Mutating a nanobody against a Treponema amidase

The target, N-acetylmuramoyl-L-alanine amidase from Treponema or possibly one domain of it: MKIERKFLTENKFSRPNKNLIGVKGIVIHWVGNAGTSALANRNYFENLKNQKDINKARYASAHFIIGLDGEIIQCLPVDEMAYHVGAYSYCQGIKESLGSYPNNSTIGLELCHPDWTGRFTKETYGAAVELTATVIKQFNLNPQKDIYRHFDVTGKICPKYFVEKNEAWNNFKADVEKFLISIL

The starting binder, a 122-residue nanobody: QVQLAESGGGLVQAGGSLRLSCAASGRTVSDMPMGWFRQAPGKERDFVAGILSILDITYYADSVKGRFTITRDNYKNTLYLQMDSLKPEDTAVYYCKGVVNDYDRRGITVVWGQGTLVTVSS

The site covers helical stretches of the target from K122 to Q138 and K178 to I183, the strand residues F64 and I72, and both ends of the chain. Numbering is sequential along each chain, with no antibody scheme. Every structure and outcome here is a computer prediction, and nothing is measured at the bench. Each candidate mutates the reference, the best design so far, which at first is the starting nanobody.

1. Q: Binder D31 in CDR1 forms a backbone hydrogen bond with target M1. Y59 in CDR2 lies against target K137, I183 and L184 and hydrogen-bonds to the I183 backbone. Would ordering D31E with Y59I give a better binder?

A: No, a far worse one is predicted. E31 keeps the backbone bond, but I59 touches only K137. Elsewhere, binder V99 gains target I183 and binder I108 loses target K178. The lost tyrosine contacts are the likelier cause, though the mutations are not separated.

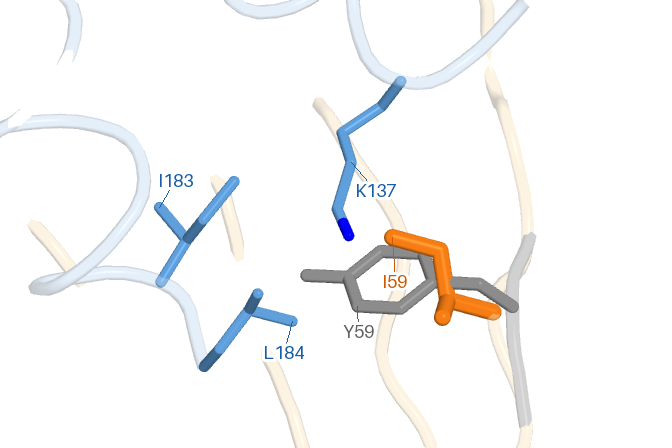
Y59I beside target K137, I183 and L184, with the old side chain gray, the new one orange and target residues blue. Only one of the repeated predictions is pictured each time, with dashes for its possible hydrogen bonds; some don't hold up in repeat predictions, and the text doesn't count them.

2. Q: L55 in CDR2 contacts target I3, F64 and T134. Does L55I reduce predicted binding?

A: Yes, it does. I55 keeps only T134, which its neighbor, binder I54, now loses. Isoleucine is as hydrophobic as leucine but branches nearer the backbone, a shape that probably fits this patch less well.

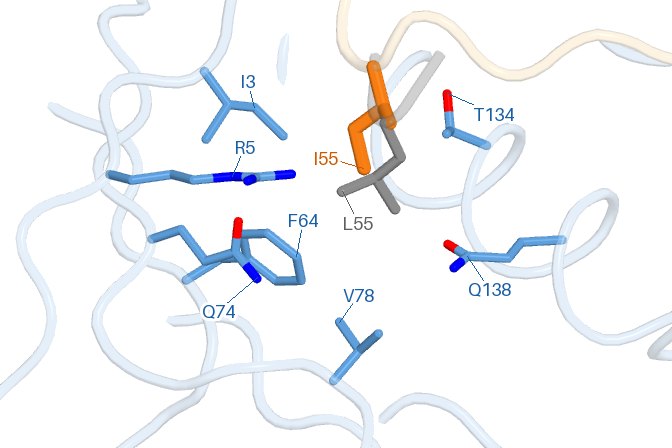
L55I among target residues including I3, F64 and T134.

3. Q: S53 in CDR2 hydrogen-bonds to target E130. Is the binder worse after S53K?

A: No, it is predicted to bind about the same, and the reference stays. K53 forms a salt bridge with E130 and touches target M1. Paying to desolvate and immobilize a lysine may cancel what these contacts offer.

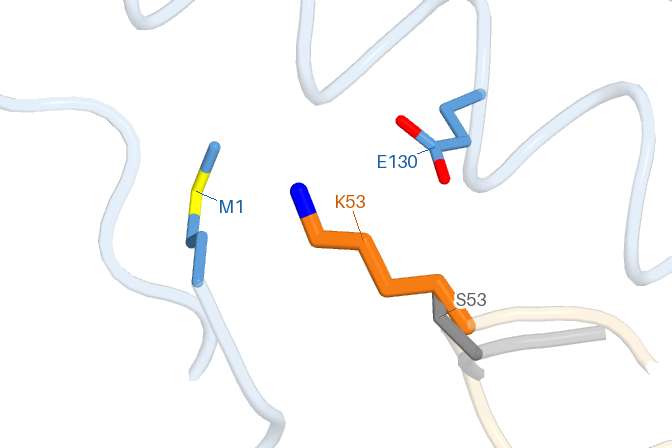
S53K with target M1 and E130.

4. Q: Y103 in CDR3 rests on target K122, E123 and G126. Should we worry that Y103T might wreck binding?

A: Yes, binding is predicted to worsen sharply. The candidate has no reliable bound structure, so its contacts are unknown. Glycine leaves room on a helix for a flat ring, and threonine is probably too small to cover that surface.

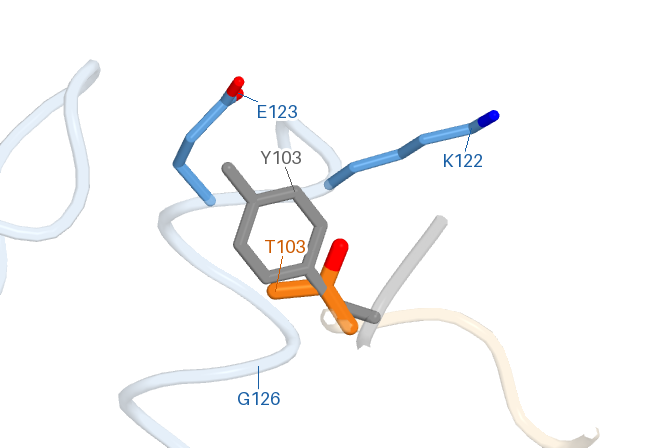
Y103T with target K122, E123 and G126.

5. Q: I54 in CDR2 nestles among target M1, I3, E130, L131 and T134. Can we order I54V without fear of losing binding?

A: No, predicted binding drops. V54 keeps M1, I3 and T134 but no longer reaches E130 or L131. Removing a single carbon seems to leave this pocket underfilled.

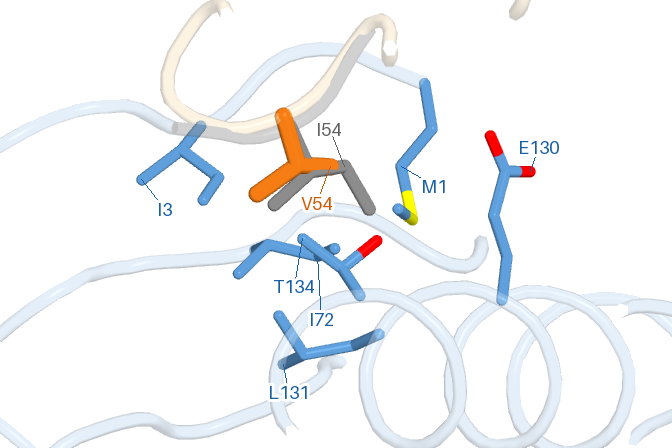
I54V among target M1, I3, I72, E130, L131 and T134.

6. Q: Binder L55 touches target I3, F64 and T134, while D104 in CDR3 forms a salt bridge with target K122. How does the L55H, D104N candidate compare with the reference?

A: It is predicted to bind far more weakly, and cannot be placed on the target with confidence. A polar ring may suit the hydrophobic patch poorly, and asparagine lacks the charge for a salt bridge. Either mutation could contribute.

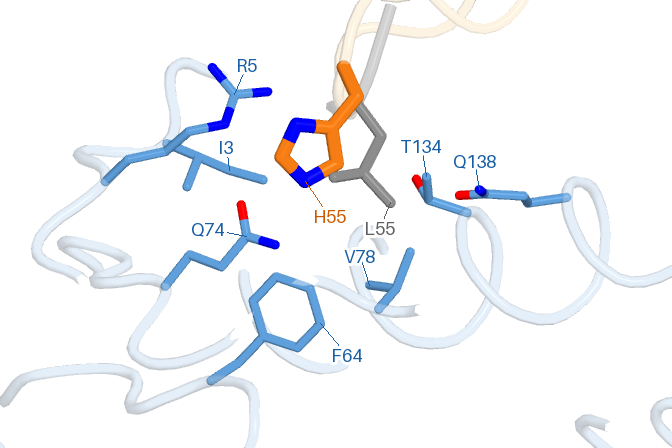
L55H, laid onto the earlier design's pose, near target I3, F64 and T134.

7. Q: I108 in CDR3 sits against target K178, F179 and S182. Would ordering I108T give a better binder?

A: No, the prediction is for a far worse one. T108 retains only S182. Small gains elsewhere, including binder Y103 touching target Y125, do not compensate. The smaller, polar side chain probably leaves F179 and the hydrocarbon stem of K178 poorly covered.

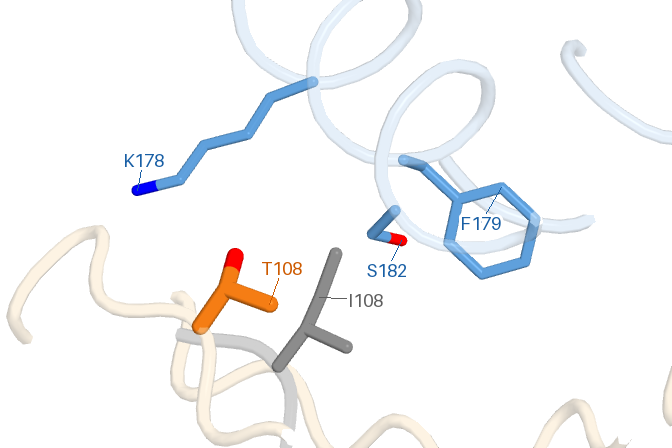
I108T with target K178, F179 and S182.

8. Q: Binder I54 occupies the pocket around target I3 and L131, and Y103 lies on target K122, E123 and G126. Does I54D with Y103W reduce predicted binding?

A: Yes, severely, and no dependable complex emerges. Burying aspartate among hydrophobic residues and beside the acidic target E130 is likely to be costly. Tryptophan may also be too bulky, but this pair cannot tell us.

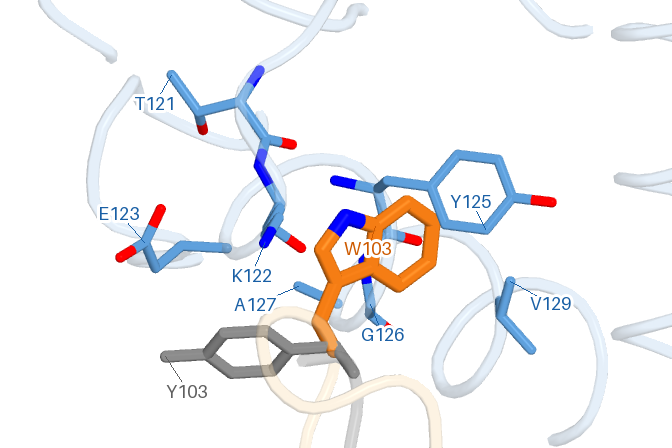
Y103W, laid onto the earlier design's pose, near target K122, E123, Y125 and G126.

9. Q: L52 in CDR2 touches target T134, K137 and I183, and Y103 again starts on target K122, E123 and G126. Is the binder worse after L52W with Y103F?

A: Yes, it is predicted to bind far worse, with no trustworthy placement. Tryptophan could crowd the space between the target helices, while phenylalanine removes only a hydroxyl. Crowding seems the likelier problem, but this candidate alone cannot settle it.

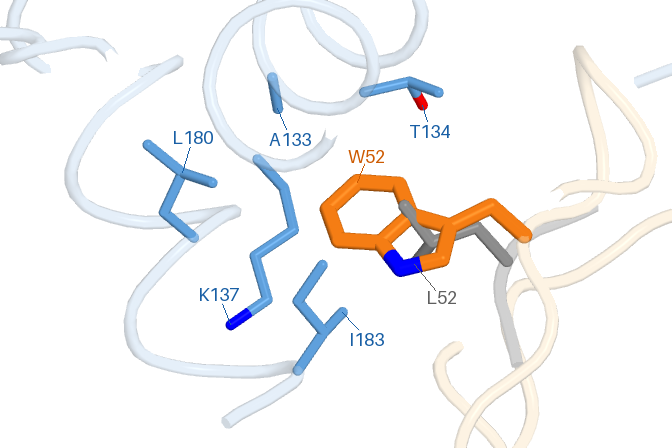
L52W near target A133, T134, K137, L180 and I183.

10. Q: With binder L52 against target T134, K137 and I183, and I54 against target M1, I3, E130, L131 and T134, should we worry about L52M with I54L?

A: No, the pair is predicted to enhance binding, and both mutations enter the new reference. M52 keeps T134 and I183 but gives up K137. L54 trades M1 for K2 and I72 while keeping the rest, and binder V99 gains target I183. Leucine may reach deeper into the pocket as flexible methionine adapts beside it, though neither can be credited alone.

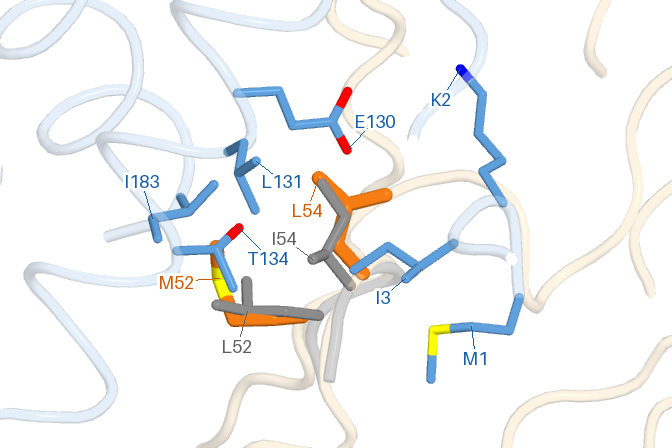
I54L and L52M with target residues including I3, L131, T134 and I183.

11. Q: Binder Y59 still spans target K137, I183 and L184 and bonds to the I183 backbone. Can we order Y59Q without fear of losing binding?

A: No, predicted binding falls steeply. Q59 touches only K137, and binder Y103 shifts from target E123 toward V129. Glutamine can form hydrogen bonds, but apparently lacks the reach and broad face to hold the target's C-terminus. The pattern echoes Y59I, this time with the position isolated.

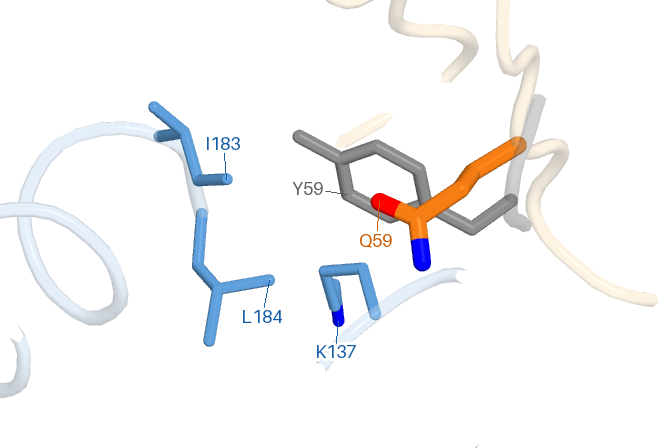
Y59Q with target K137, I183 and L184.

12. Q: Binder Y59 has those same contacts. R106 in CDR3, which pairs with target D175 in the starting model, has no stable partner in the current reference. How does Y59G with R106G compare?

A: It is predicted to bind far more weakly. G59 makes no lasting contact, and G106 merely grazes target K178. Given the result for Y59Q, losing the tyrosine is probably enough to explain this.

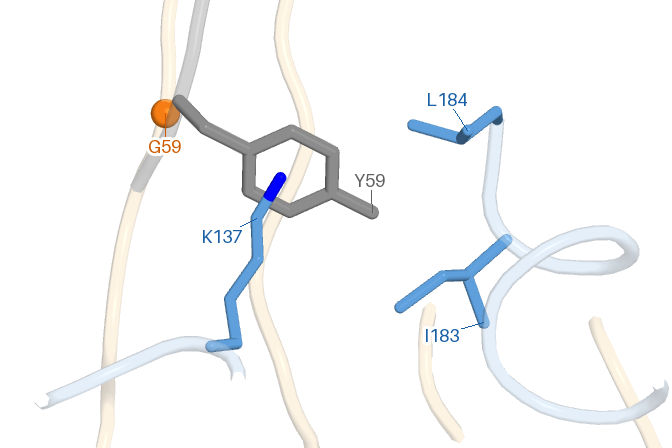
Y59G with target K137, I183 and L184.

13. Q: Binder R106 remains without a consistent contact. Would ordering R106K give a better binder?

A: No, an equivalent one is predicted, so the reference stays. K106 also finds no lasting partner. Exchanging positive side chains that do not engage the target presumably changes little.

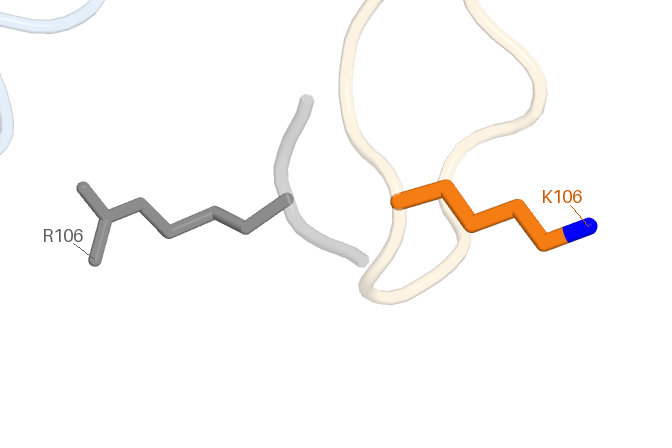
R106K, with the old binder laid onto the new pose and no target residue close enough to draw.

14. Q: Binder Y103 lies on target K122, E123 and G126. Does Y103F by itself reduce predicted binding?

A: No, it increases it, and F103 joins M52 and L54 in the reference. The ring keeps its contacts and adds target M1. Without the hydroxyl, it may settle more easily against that nonpolar side chain. This also points to L52W as the trouble in candidate 9, although the background has since changed.

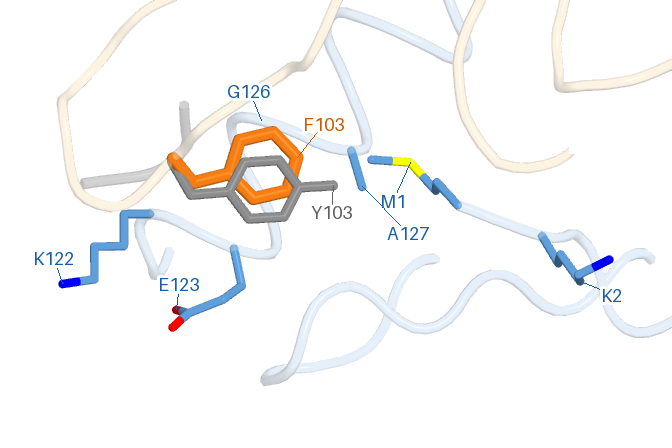
Y103F with target residues including M1, K122, E123 and G126.

15. Q: Binder D104 forms its salt bridge with target K122, while R106 has no regular partner. Is the binder worse after D104E with R106G?

A: No, it is predicted to bind about the same, and neither mutation is kept. Neither new residue holds a contact, and binder F103 loses target M1. The salt bridge appears dispensable, perhaps because water competes well for both charges.

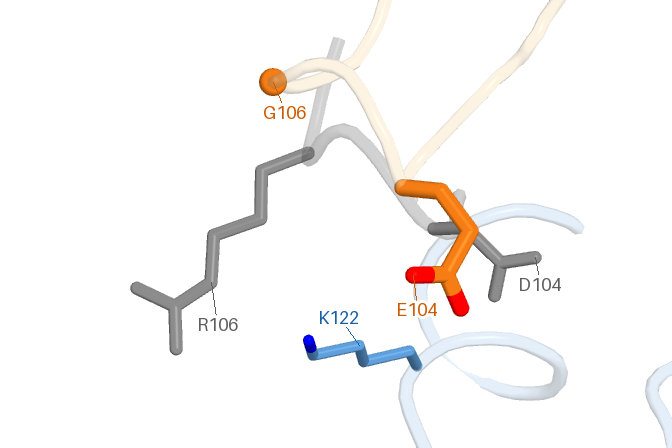
D104E and R106G, shown with target K122.

16. Q: Binder F103 touches target M1, K122, E123 and G126, and I108 touches target K178, F179 and S182. Should we worry about F103R with I108P?

A: Yes, binding is predicted to worsen. R103 only brushes target M1, D69, G70, K122 and E123, while P108 keeps just S182. Both positions give up nonpolar packing, so either may be responsible. The contacts do not explain why the drop is milder than with I108T alone.

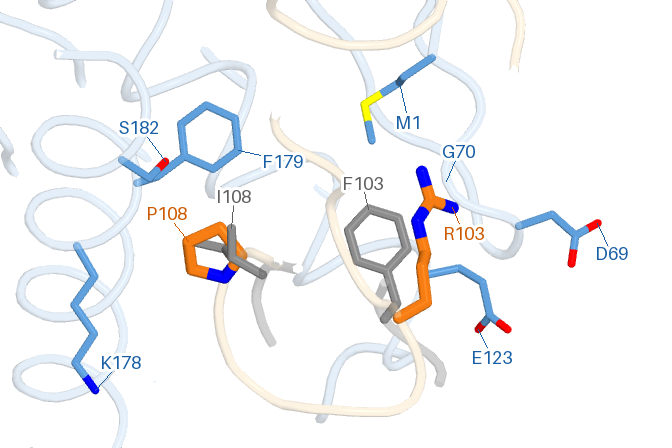
F103R and I108P near target residues including M1, E123, F179 and S182.

17. Q: Binder R106 still has no settled contact. Can we order R106G alone without fear of losing binding?

A: Yes, predicted binding holds steady, and the reference is unchanged. G106 does not engage the target, and binder F103 loses target K122 at no evident cost. This side chain seems unnecessary, which supports blaming Y59G in candidate 12.

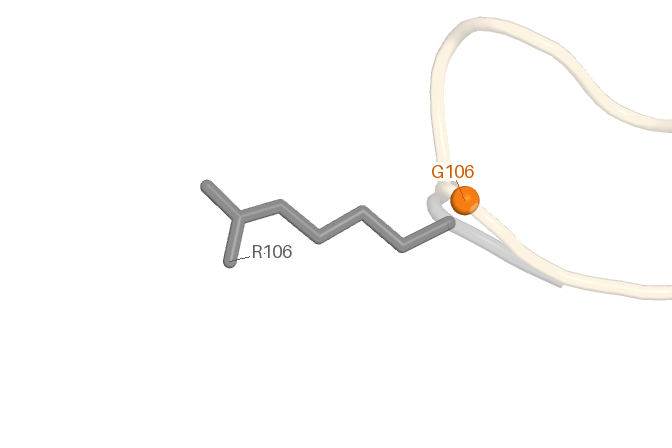
R106G, with no target residue close enough to draw.

18. Q: N101 in CDR3 hydrogen-bonds to target E130 and the G126 backbone and touches F179. Binder F103 covers target M1, K122, E123 and G126. How does N101I with F103N compare with the reference?

A: It is predicted to bind far more weakly, and its position on the target is uncertain. Isoleucine's side chain cannot form hydrogen bonds, and asparagine offers no broad nonpolar face. Both losses probably matter, but their shares are unknown.

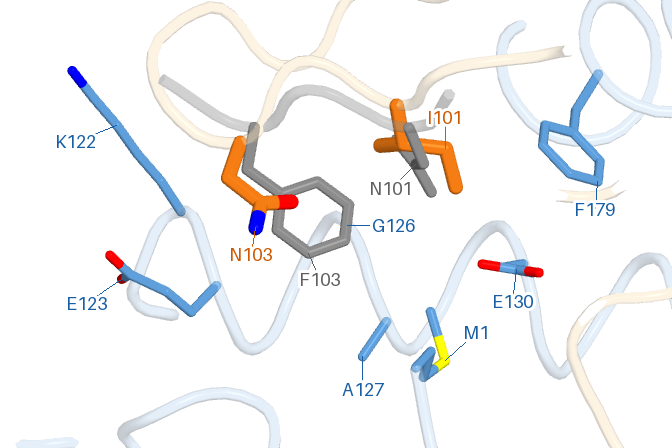
F103N and N101I with target residues including M1, G126, E130 and F179.

The best design is candidate 14, carrying L52M, I54L and Y103F. It is predicted to bind far better than the starting nanobody, with a confidently modelled interface.

Its sequence: QVQLAESGGGLVQAGGSLRLSCAASGRTVSDMPMGWFRQAPGKERDFVAGIMSLLDITYYADSVKGRFTITRDNYKNTLYLQMDSLKPEDTAVYYCKGVVNDFDRRGITVVWGQGTLVTVSS

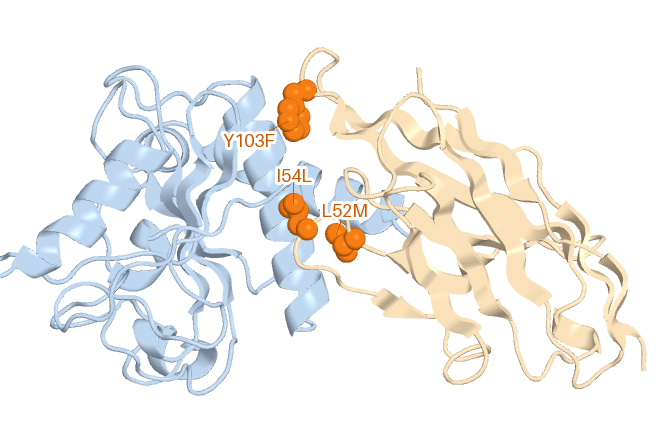
The whole final complex, with the target pale blue, the binder pale orange and the side chains that differ from the start as orange spheres.

What does this target want from a binder? The predictions favor well-fitted hydrophobic side chains in CDR2: leucine at 54 for the pocket around target I3, I72 and L131, together with methionine at 52, and leucine at 55. They favor tyrosine at 59, whose ring and hydrogen bond hold the target's C-terminus. In CDR3 they favor phenylalanine at 103, over target G126 and beside M1, and isoleucine at 108 against target F179. Binder N101 is worth keeping for its hydrogen bonds, although it is never tested alone.

Charge appears to offer less. A new salt bridge at 53 brings no predicted gain, the one at 104 can be lost, and 106 tolerates lysine or glycine. The predictions argue against valine at 54, isoleucine at 55, threonine at 103 or 108, and each replacement tried for Y59. On the weaker evidence of paired mutations, they also discourage tryptophan at 52 and charged or polar residues at 54 and 55.